The target is the tail terminator from an unclassified Caudoviricetes virus.

Target sequence: MTAPTITAIRENTEDATLGVLPYEIEIRGQFEPSVKVVRTMDLETGSMSVSVQTPVADGKPLLSLSAMDQVARRILPGARVLMSSKAHGAVKRRIYAADSH

Starting nanobody, numbered sequentially like the target: QVQLVESGGGLVQPGGSLRLSCAASGFLFSFADMNWYRQVPGQGLEWVTSIDSFGATSYADSVKGRFTVSRDNPKSTVSLQMNSLKPEDTGVYYCMADQWYRPGRKHWGQGTQVTVSS

A model of the two together, with the target as the first chain:
């Protein structure tokens, strides 16, 4: 089984709220709603972060950790992992921020 | 502005059923983990059930097999089906949203009263 190929990363401005911009992810040309991606701005400091969540089945995340990193860095260049959840239950989550701020 | 509004509480006889609903607005509902808590008379605040952003559920031992949590992301609602109700289920039930992508961003509803009494 080959790793999923991410074919698009698009802003979802229709569902945006103040300081929160969700993204839509396509894998092999198909929108993958089980992958959750959001860019968040701290309204007091202007600091930006990206959060990525992927489903996990049988201990295997749908997005590899490197694929999660690639998505995050495409949205926020220079982003580094701030938090990474253990792959417990149904999801793996990572929060990214750019240190150059 | 984040709002969570619970409804569906009431008075019911032991063995009866109620369906609670939580209507959410002002945040990215489909990304949030949703929770039900209750304040039982003579006890502190008690976690009842959770449903994460994928729909995975977990339950307190005291309610397993009797309560079912569900969410409807297009309608931004969380529901709690409560069956085989007991007097010890009496309390104020609160919906709580956890915006995991914003640590410390928990939001609470006002609560809805459930009373199980003969």
């Amino acid at each position: 089984m080959t790793a999923p190929t991410i074919t698009a990363i698009r802003e979802n401005t229709e569902d945006a709220t103040l300081g929160v911009l969700p993204y839509e992810i396509e894998i092999r040309g198909q929108f993958e709603p089980s992958v959750k991606v959001v860019r968040t701005m701290d309204l007091e400091t202007g600091s930006m972060s990206v959060s990525v969540q992927t489903p996990v089945a049988d201990g295997k995340p749908l997005l590899s950790l490197s694929a999660m990193d690639q998505v995050a860095r495409r949205i926020l260049p220079g982003a580094r992992v701030l938090m990474s959840s253990k792959a417990h239950g149904a999801v793996k989550r990572r929060i990214y921020a750019a240190d150059s701020h | 502005q984040v709002q969570l509004v619970e409804s569906g509480g009431g008075l019911v006889q032991p063995g009866g059923s109620l369906r609670l609903s939580c209507a959410a607005s002002g945040f990215l509902f489909s990304f949030a983990d949703m929770n039900w808590y209750r304040q039982v008379p003579g006890q502190g605040l008690e976690w009842v059930t959770s449903i994460d952003s994928f729909g995975a559920t977990s339950y307190a031992d005291s309610v397993k097999g009797r309560f079912t949590v569900s969410r409807d992301n297009p309608k931004s609602t969380v529901s709690l089906q409560m069956n085989s109700l007991k007097p010890e289920d009496t309390g104020v039930y609160y919906c709580m949203a956890d915006q995991w992508y914003r640590p410390g961003r928990k939001h609470w509803g006002q609560g809805t009263q459930v009373t199980v009494s003969s």

Every structure and binding effect described here is a computational prediction, not a measurement.

How does A56E affect predicted binding, given that the binder's A56, in CDR2, only grazes the target's A90? Positively. The glutamate hydrogen-bonds to target H88, probably because it supplies reach and a polar tip that alanine lacks. The binder's D52 also gains a salt bridge with target K92, while its F54 trades target S34 and V91 for Q53. This variant becomes the working design.

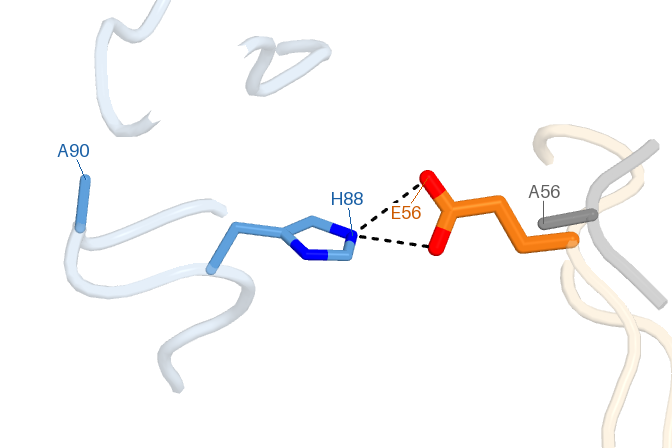
A56E beside target H88 and A90, with the old side chain in gray, the new one in orange and target residues in blue. Throughout, dashed lines are the polar contacts of just the one model drawn; the text follows the consensus of the predictions, so the two can differ.

Would D33Y, which replaces a CDR1 aspartate salt-bridged to target R93, be a gain or a loss? A large predicted loss. No reliable binding arrangement emerges, so there are no new contacts to read. A bulky, neutral ring presumably cannot stand in for the charge pair.

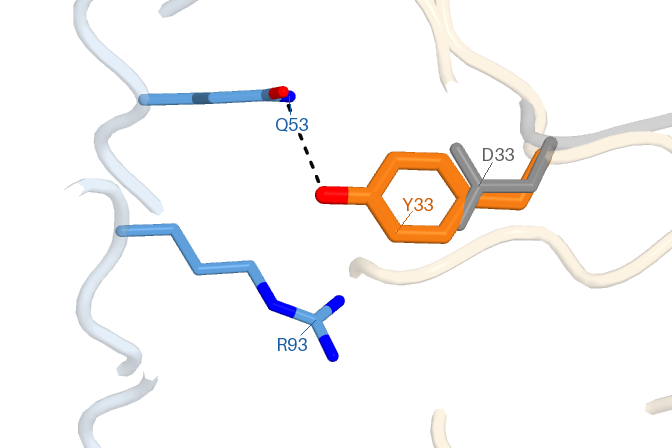
D33Y with target Q53 and R93.

The binder's Y101, in CDR3, rests against target V20 and V38. Is it fair to claim that Y101H beats the working design? No, it is predicted to bind worse. Histidine keeps V38 but loses V20, and the binder's L28 comes off target P22. The smaller, more polar ring probably covers these valines less well.

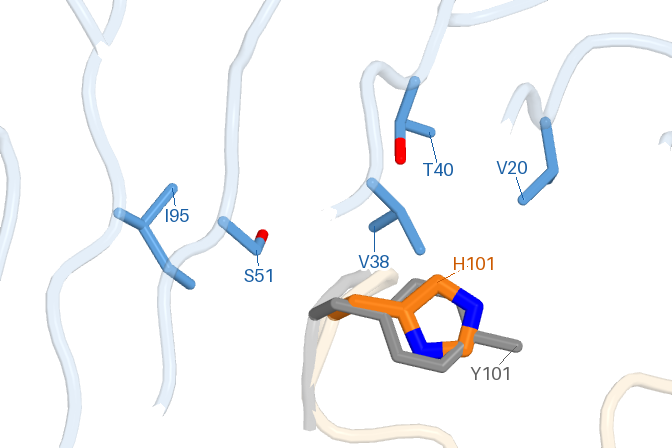
Y101H with target V20, V38, T40, S51 and I95.

What happens with W100L, at the CDR3 tryptophan that lies against target S51, Q53 and R93? Predicted binding falls sharply, and the nanobody cannot be placed with confidence. Leucine is hydrophobic too, but likely lacks the broad, flat face needed to span these residues and lie along an arginine.

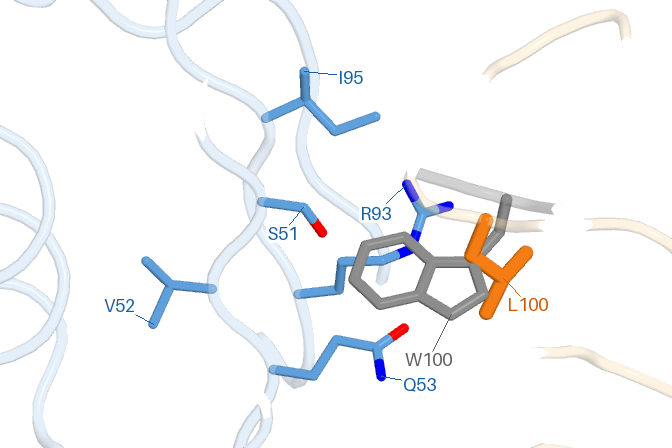
W100L with target S51, Q53 and R93.

In CDR2, D52 pairs with target K92, and F54 leans on target Q53, T54 and P55. Should D52E+F54R be avoided? Yes, predicted binding drops steeply, leaving no dependable model of the complex. The longer acid may misalign the salt bridge, or the arginine may be repelled by the target's nearby lysines. This variant cannot separate the two.

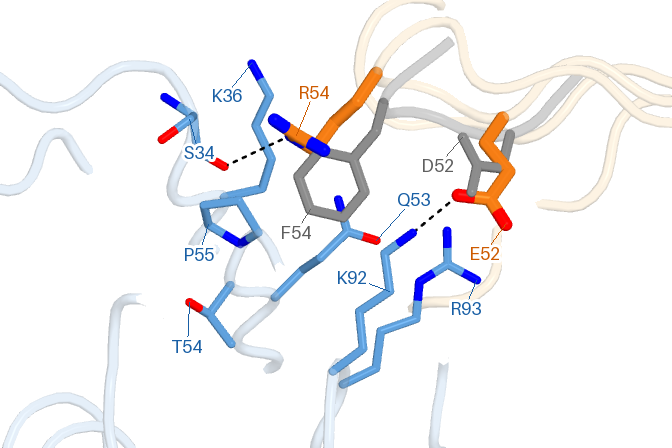
D52E+F54R with target K36, Q53, T54, P55 and K92.

Up, down or flat: where does D33Q, another replacement for the aspartate paired with target R93, take predicted binding? Far down, with no trustworthy fit. Glutamine can hydrogen-bond but, like tyrosine, is neutral and larger than aspartate. Together the two results suggest that this position needs a negative charge, a short side chain or both.

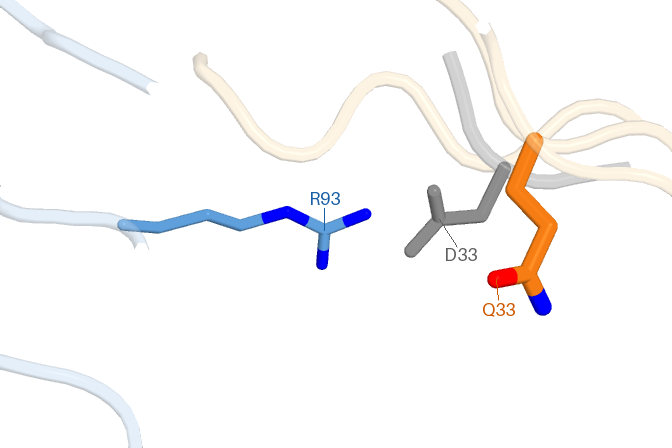
D33Q with target R93.

In CDR1, L28 touches target P22, and F31 covers the target strand at K36, V37 and V38. What is the expected impact of L28F+F31E? Strongly negative. The complex takes no convincing shape. Putting a charge against a largely nonpolar patch is a plausible cause, even with a lysine nearby, though the bulkier residue at binder position 28 could also contribute.

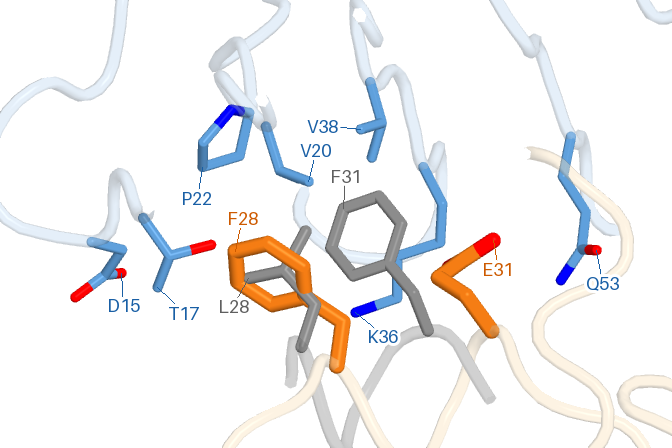
L28F+F31E with target V20, P22, K36 and V38.

Is W100T a gain or a loss, given the tryptophan's contacts with target S51, Q53 and R93? A heavy predicted loss, with the nanobody's placement left uncertain. Threonine offers a hydroxyl to these polar neighbors, but is probably much too small to fill the space the ring occupied.

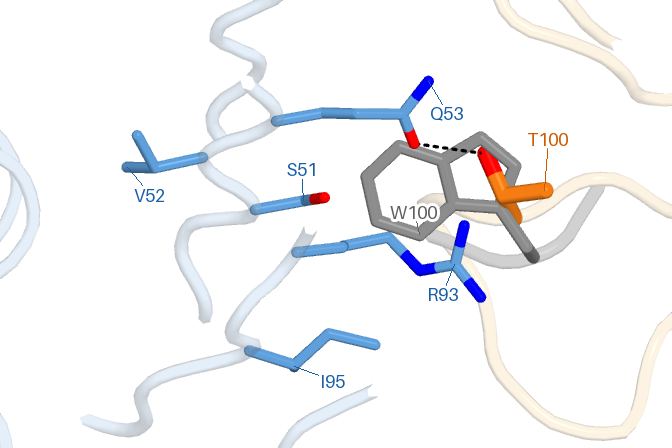
W100T with target S51, Q53 and R93.

The binder's Y101 lies on target V20 and V38, and in the working design its neighbor R102 touches target T40. Does Y101N+R102M make a better binder? No, a worse one by prediction. N101 hydrogen-bonds to target T40 and, through backbone, to S49, while M102 meets target T40 and D42. The binder's W100 gains a backbone hydrogen bond to target S51 and touches M83, but no longer packs against S51 or Q53. The new bonds apparently fail to repay the lost aromatic packing, though neither mutation is tested alone.

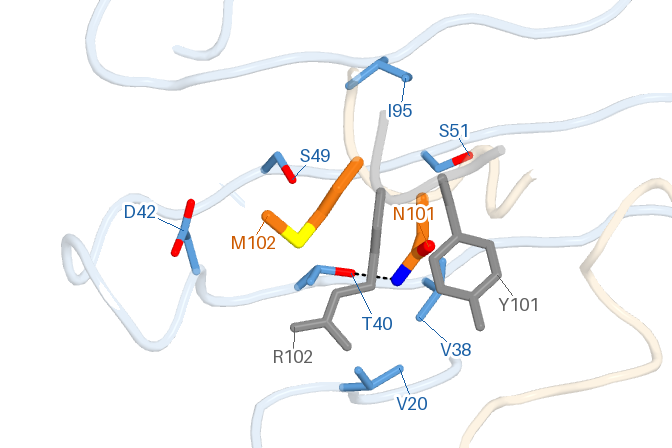
Y101N+R102M with target V20, V38, T40, D42 and S49.

Suppose L28M replaces the CDR1 leucine that sits on target P22. What happens? Predicted binding decreases. Methionine keeps P22 and even reaches target V20, so the contacts do not explain the decline. Its greater flexibility may carry a cost.

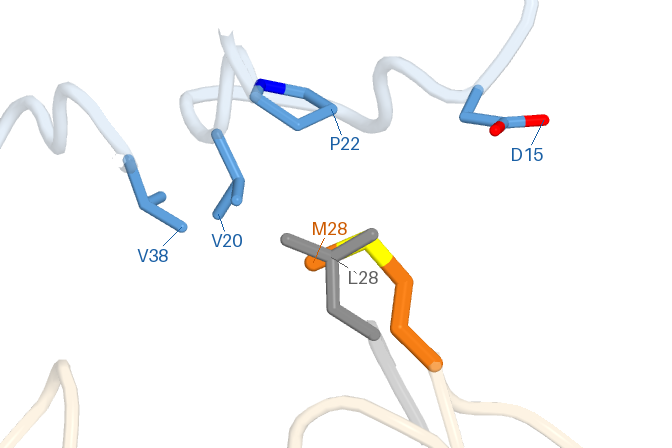
L28M with target V20 and P22.

The binder's S30, in CDR1, just brushes target K36, while its E56 hydrogen-bonds to target H88. Is S30L+E56D one to avoid? Yes, predicted binding drops. Leucine still only skims K36, and aspartate holds no lasting contact with the target. The shorter acid probably cannot reach H88, although the leucine may share the blame.

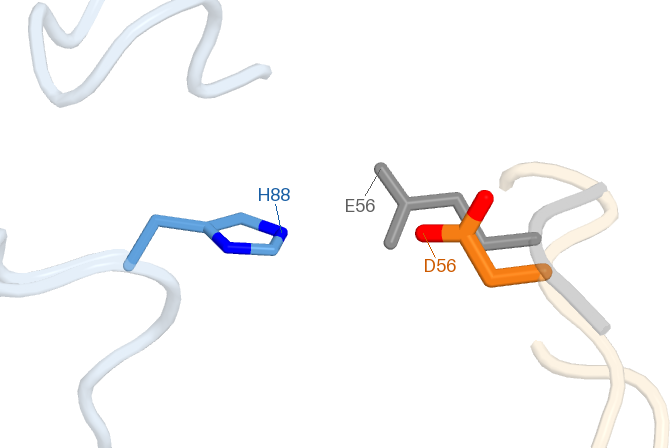
E56D with target H88.

Does W100Q send predicted binding up, down or nowhere, when it removes the ring lying over target S51, Q53 and R93? Steeply down, again without a credible complex. Hydrophobic, small polar and longer polar replacements all fare badly here, which points to a need for tryptophan's size and flat aromatic surface.

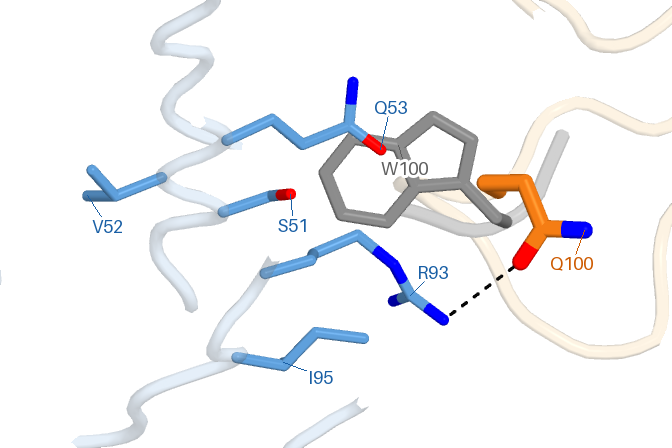
W100Q with target S51, Q53 and R93.

How would you describe the impact of S30Y, at the binder serine that scarcely meets target K36? Negative, by prediction. Tyrosine settles against K36, makes a backbone hydrogen bond with it, and hydrogen-bonds to the backbone of target P33. These added contacts leave the loss unexplained, and show that a busier interface need not be a better one.

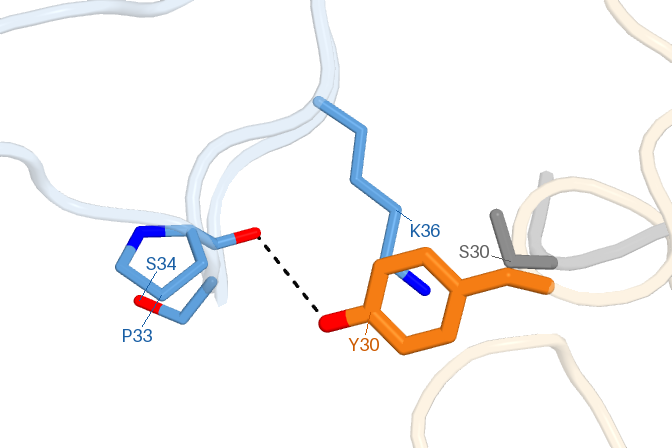
S30Y with target P33, S34 and K36.

Would F31Y+E56S be a gain or a loss, with the binder's F31 lying across target K36, V37 and V38 and its E56 bonded to target H88? A predicted loss. Tyrosine retains K36 and V38 but lets go of V37, and serine finds no stable partner. Either could be responsible, but the result fits the idea that binder position 56 needs glutamate's reach.

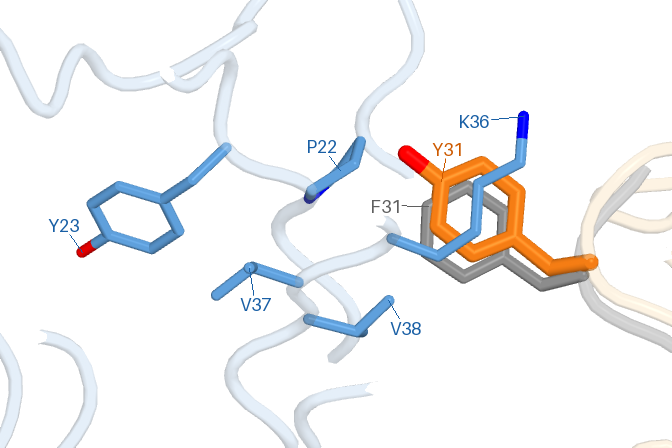
F31Y with target K36, V37 and V38.

In CDR3, Q99 has no consistent contact with the target, and P103 rests on target I95. Would you agree that Q99E+P103R improves on the working design? Yes, it is predicted to bind better. E99 still has no regular target partner, while R103 lies against target L82. The contacts give no clear reason; losing the proline may let the loop settle differently, or the new charges may help. Neither mutation can take sole credit, and both enter the working design.

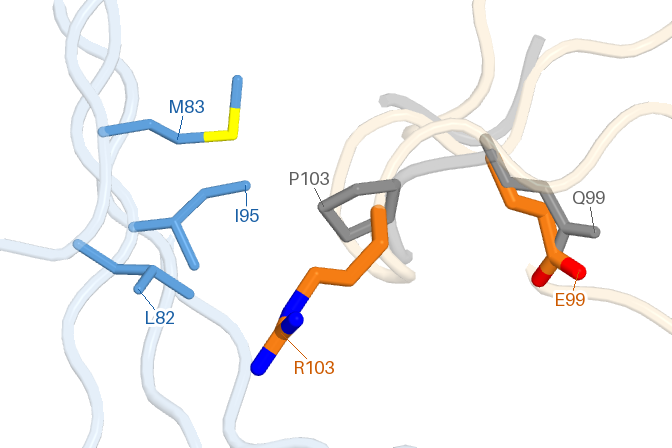
Q99E+P103R with target L82, M83 and I95.

What happens with F54N, when the CDR2 phenylalanine now touches target S34, K36, Q53, T54 and P55? Predicted binding increases. Asparagine gives up that packing and hydrogen-bonds to the backbone of target S34, while the binder's E56 gains a salt bridge with target K92. A small, neutral amide seems to suit this mostly polar spot, and may let CDR2 sit more favorably. The mutation is kept.

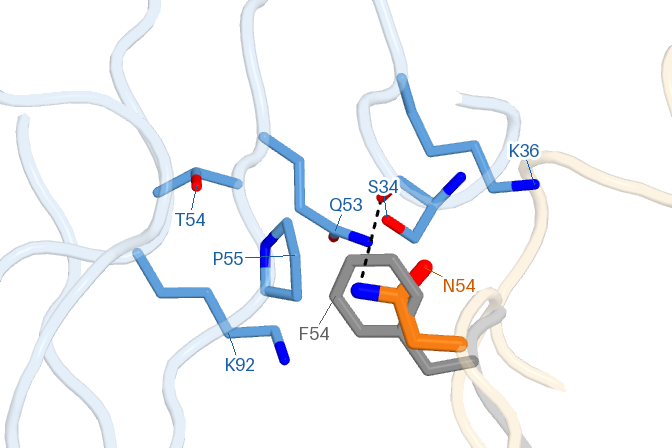
F54N with target S34, K36, Q53, T54, P55 and K92.

Which design comes out best overall? The one carrying F54N+A56E+Q99E+P103R. It is predicted to bind far better than the starting nanobody, with a confidently modelled interface in which its R103 forms a salt bridge with target D42.

Final sequence: QVQLVESGGGLVQPGGSLRLSCAASGFLFSFADMNWYRQVPGQGLEWVTSIDSNGETSYADSVKGRFTVSRDNPKSTVSLQMNSLKPEDTGVYYCMADEWYRRGRKHWGQGTQVTVSS

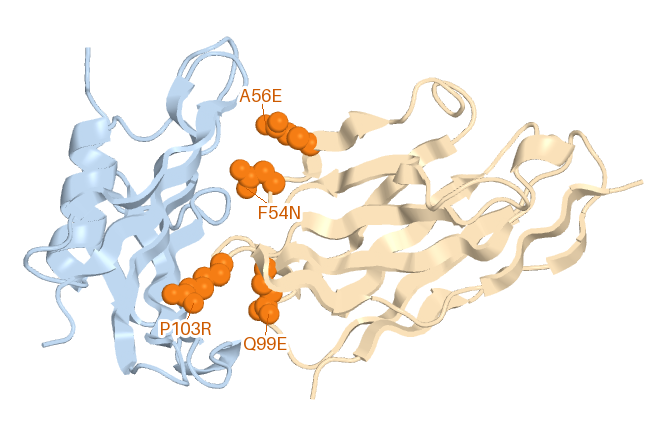
The whole final complex, with the target in pale blue, the binder in pale orange and the side chains that differ from the start as orange spheres.

So what does this target want from a binder? The predictions favor, above all, tryptophan at binder position 100, lying over target S51, Q53 and R93, and aspartate at 33, paired with that same arginine. Every replacement tried at either position is heavily penalized.

On the nonpolar patch around target V20, P22, V37 and V38, they favor the binder's L28, F31 and Y101. In CDR2 they favor polar and acidic side chains: D52 and E56 meet target K92, E56 also reaches target H88, S53 bonds to target Q53, and N54 to the backbone of target S34. In CDR3, E99 and R103 are favored as a pair.

The predictions argue against shrinking the CDR3 aromatics, neutralizing D33, swapping L28 for methionine or putting a bulky ring at binder position 30. Shortening E56, charging F31 and combining D52E with F54R also look unfavorable, though that evidence comes only from paired mutations.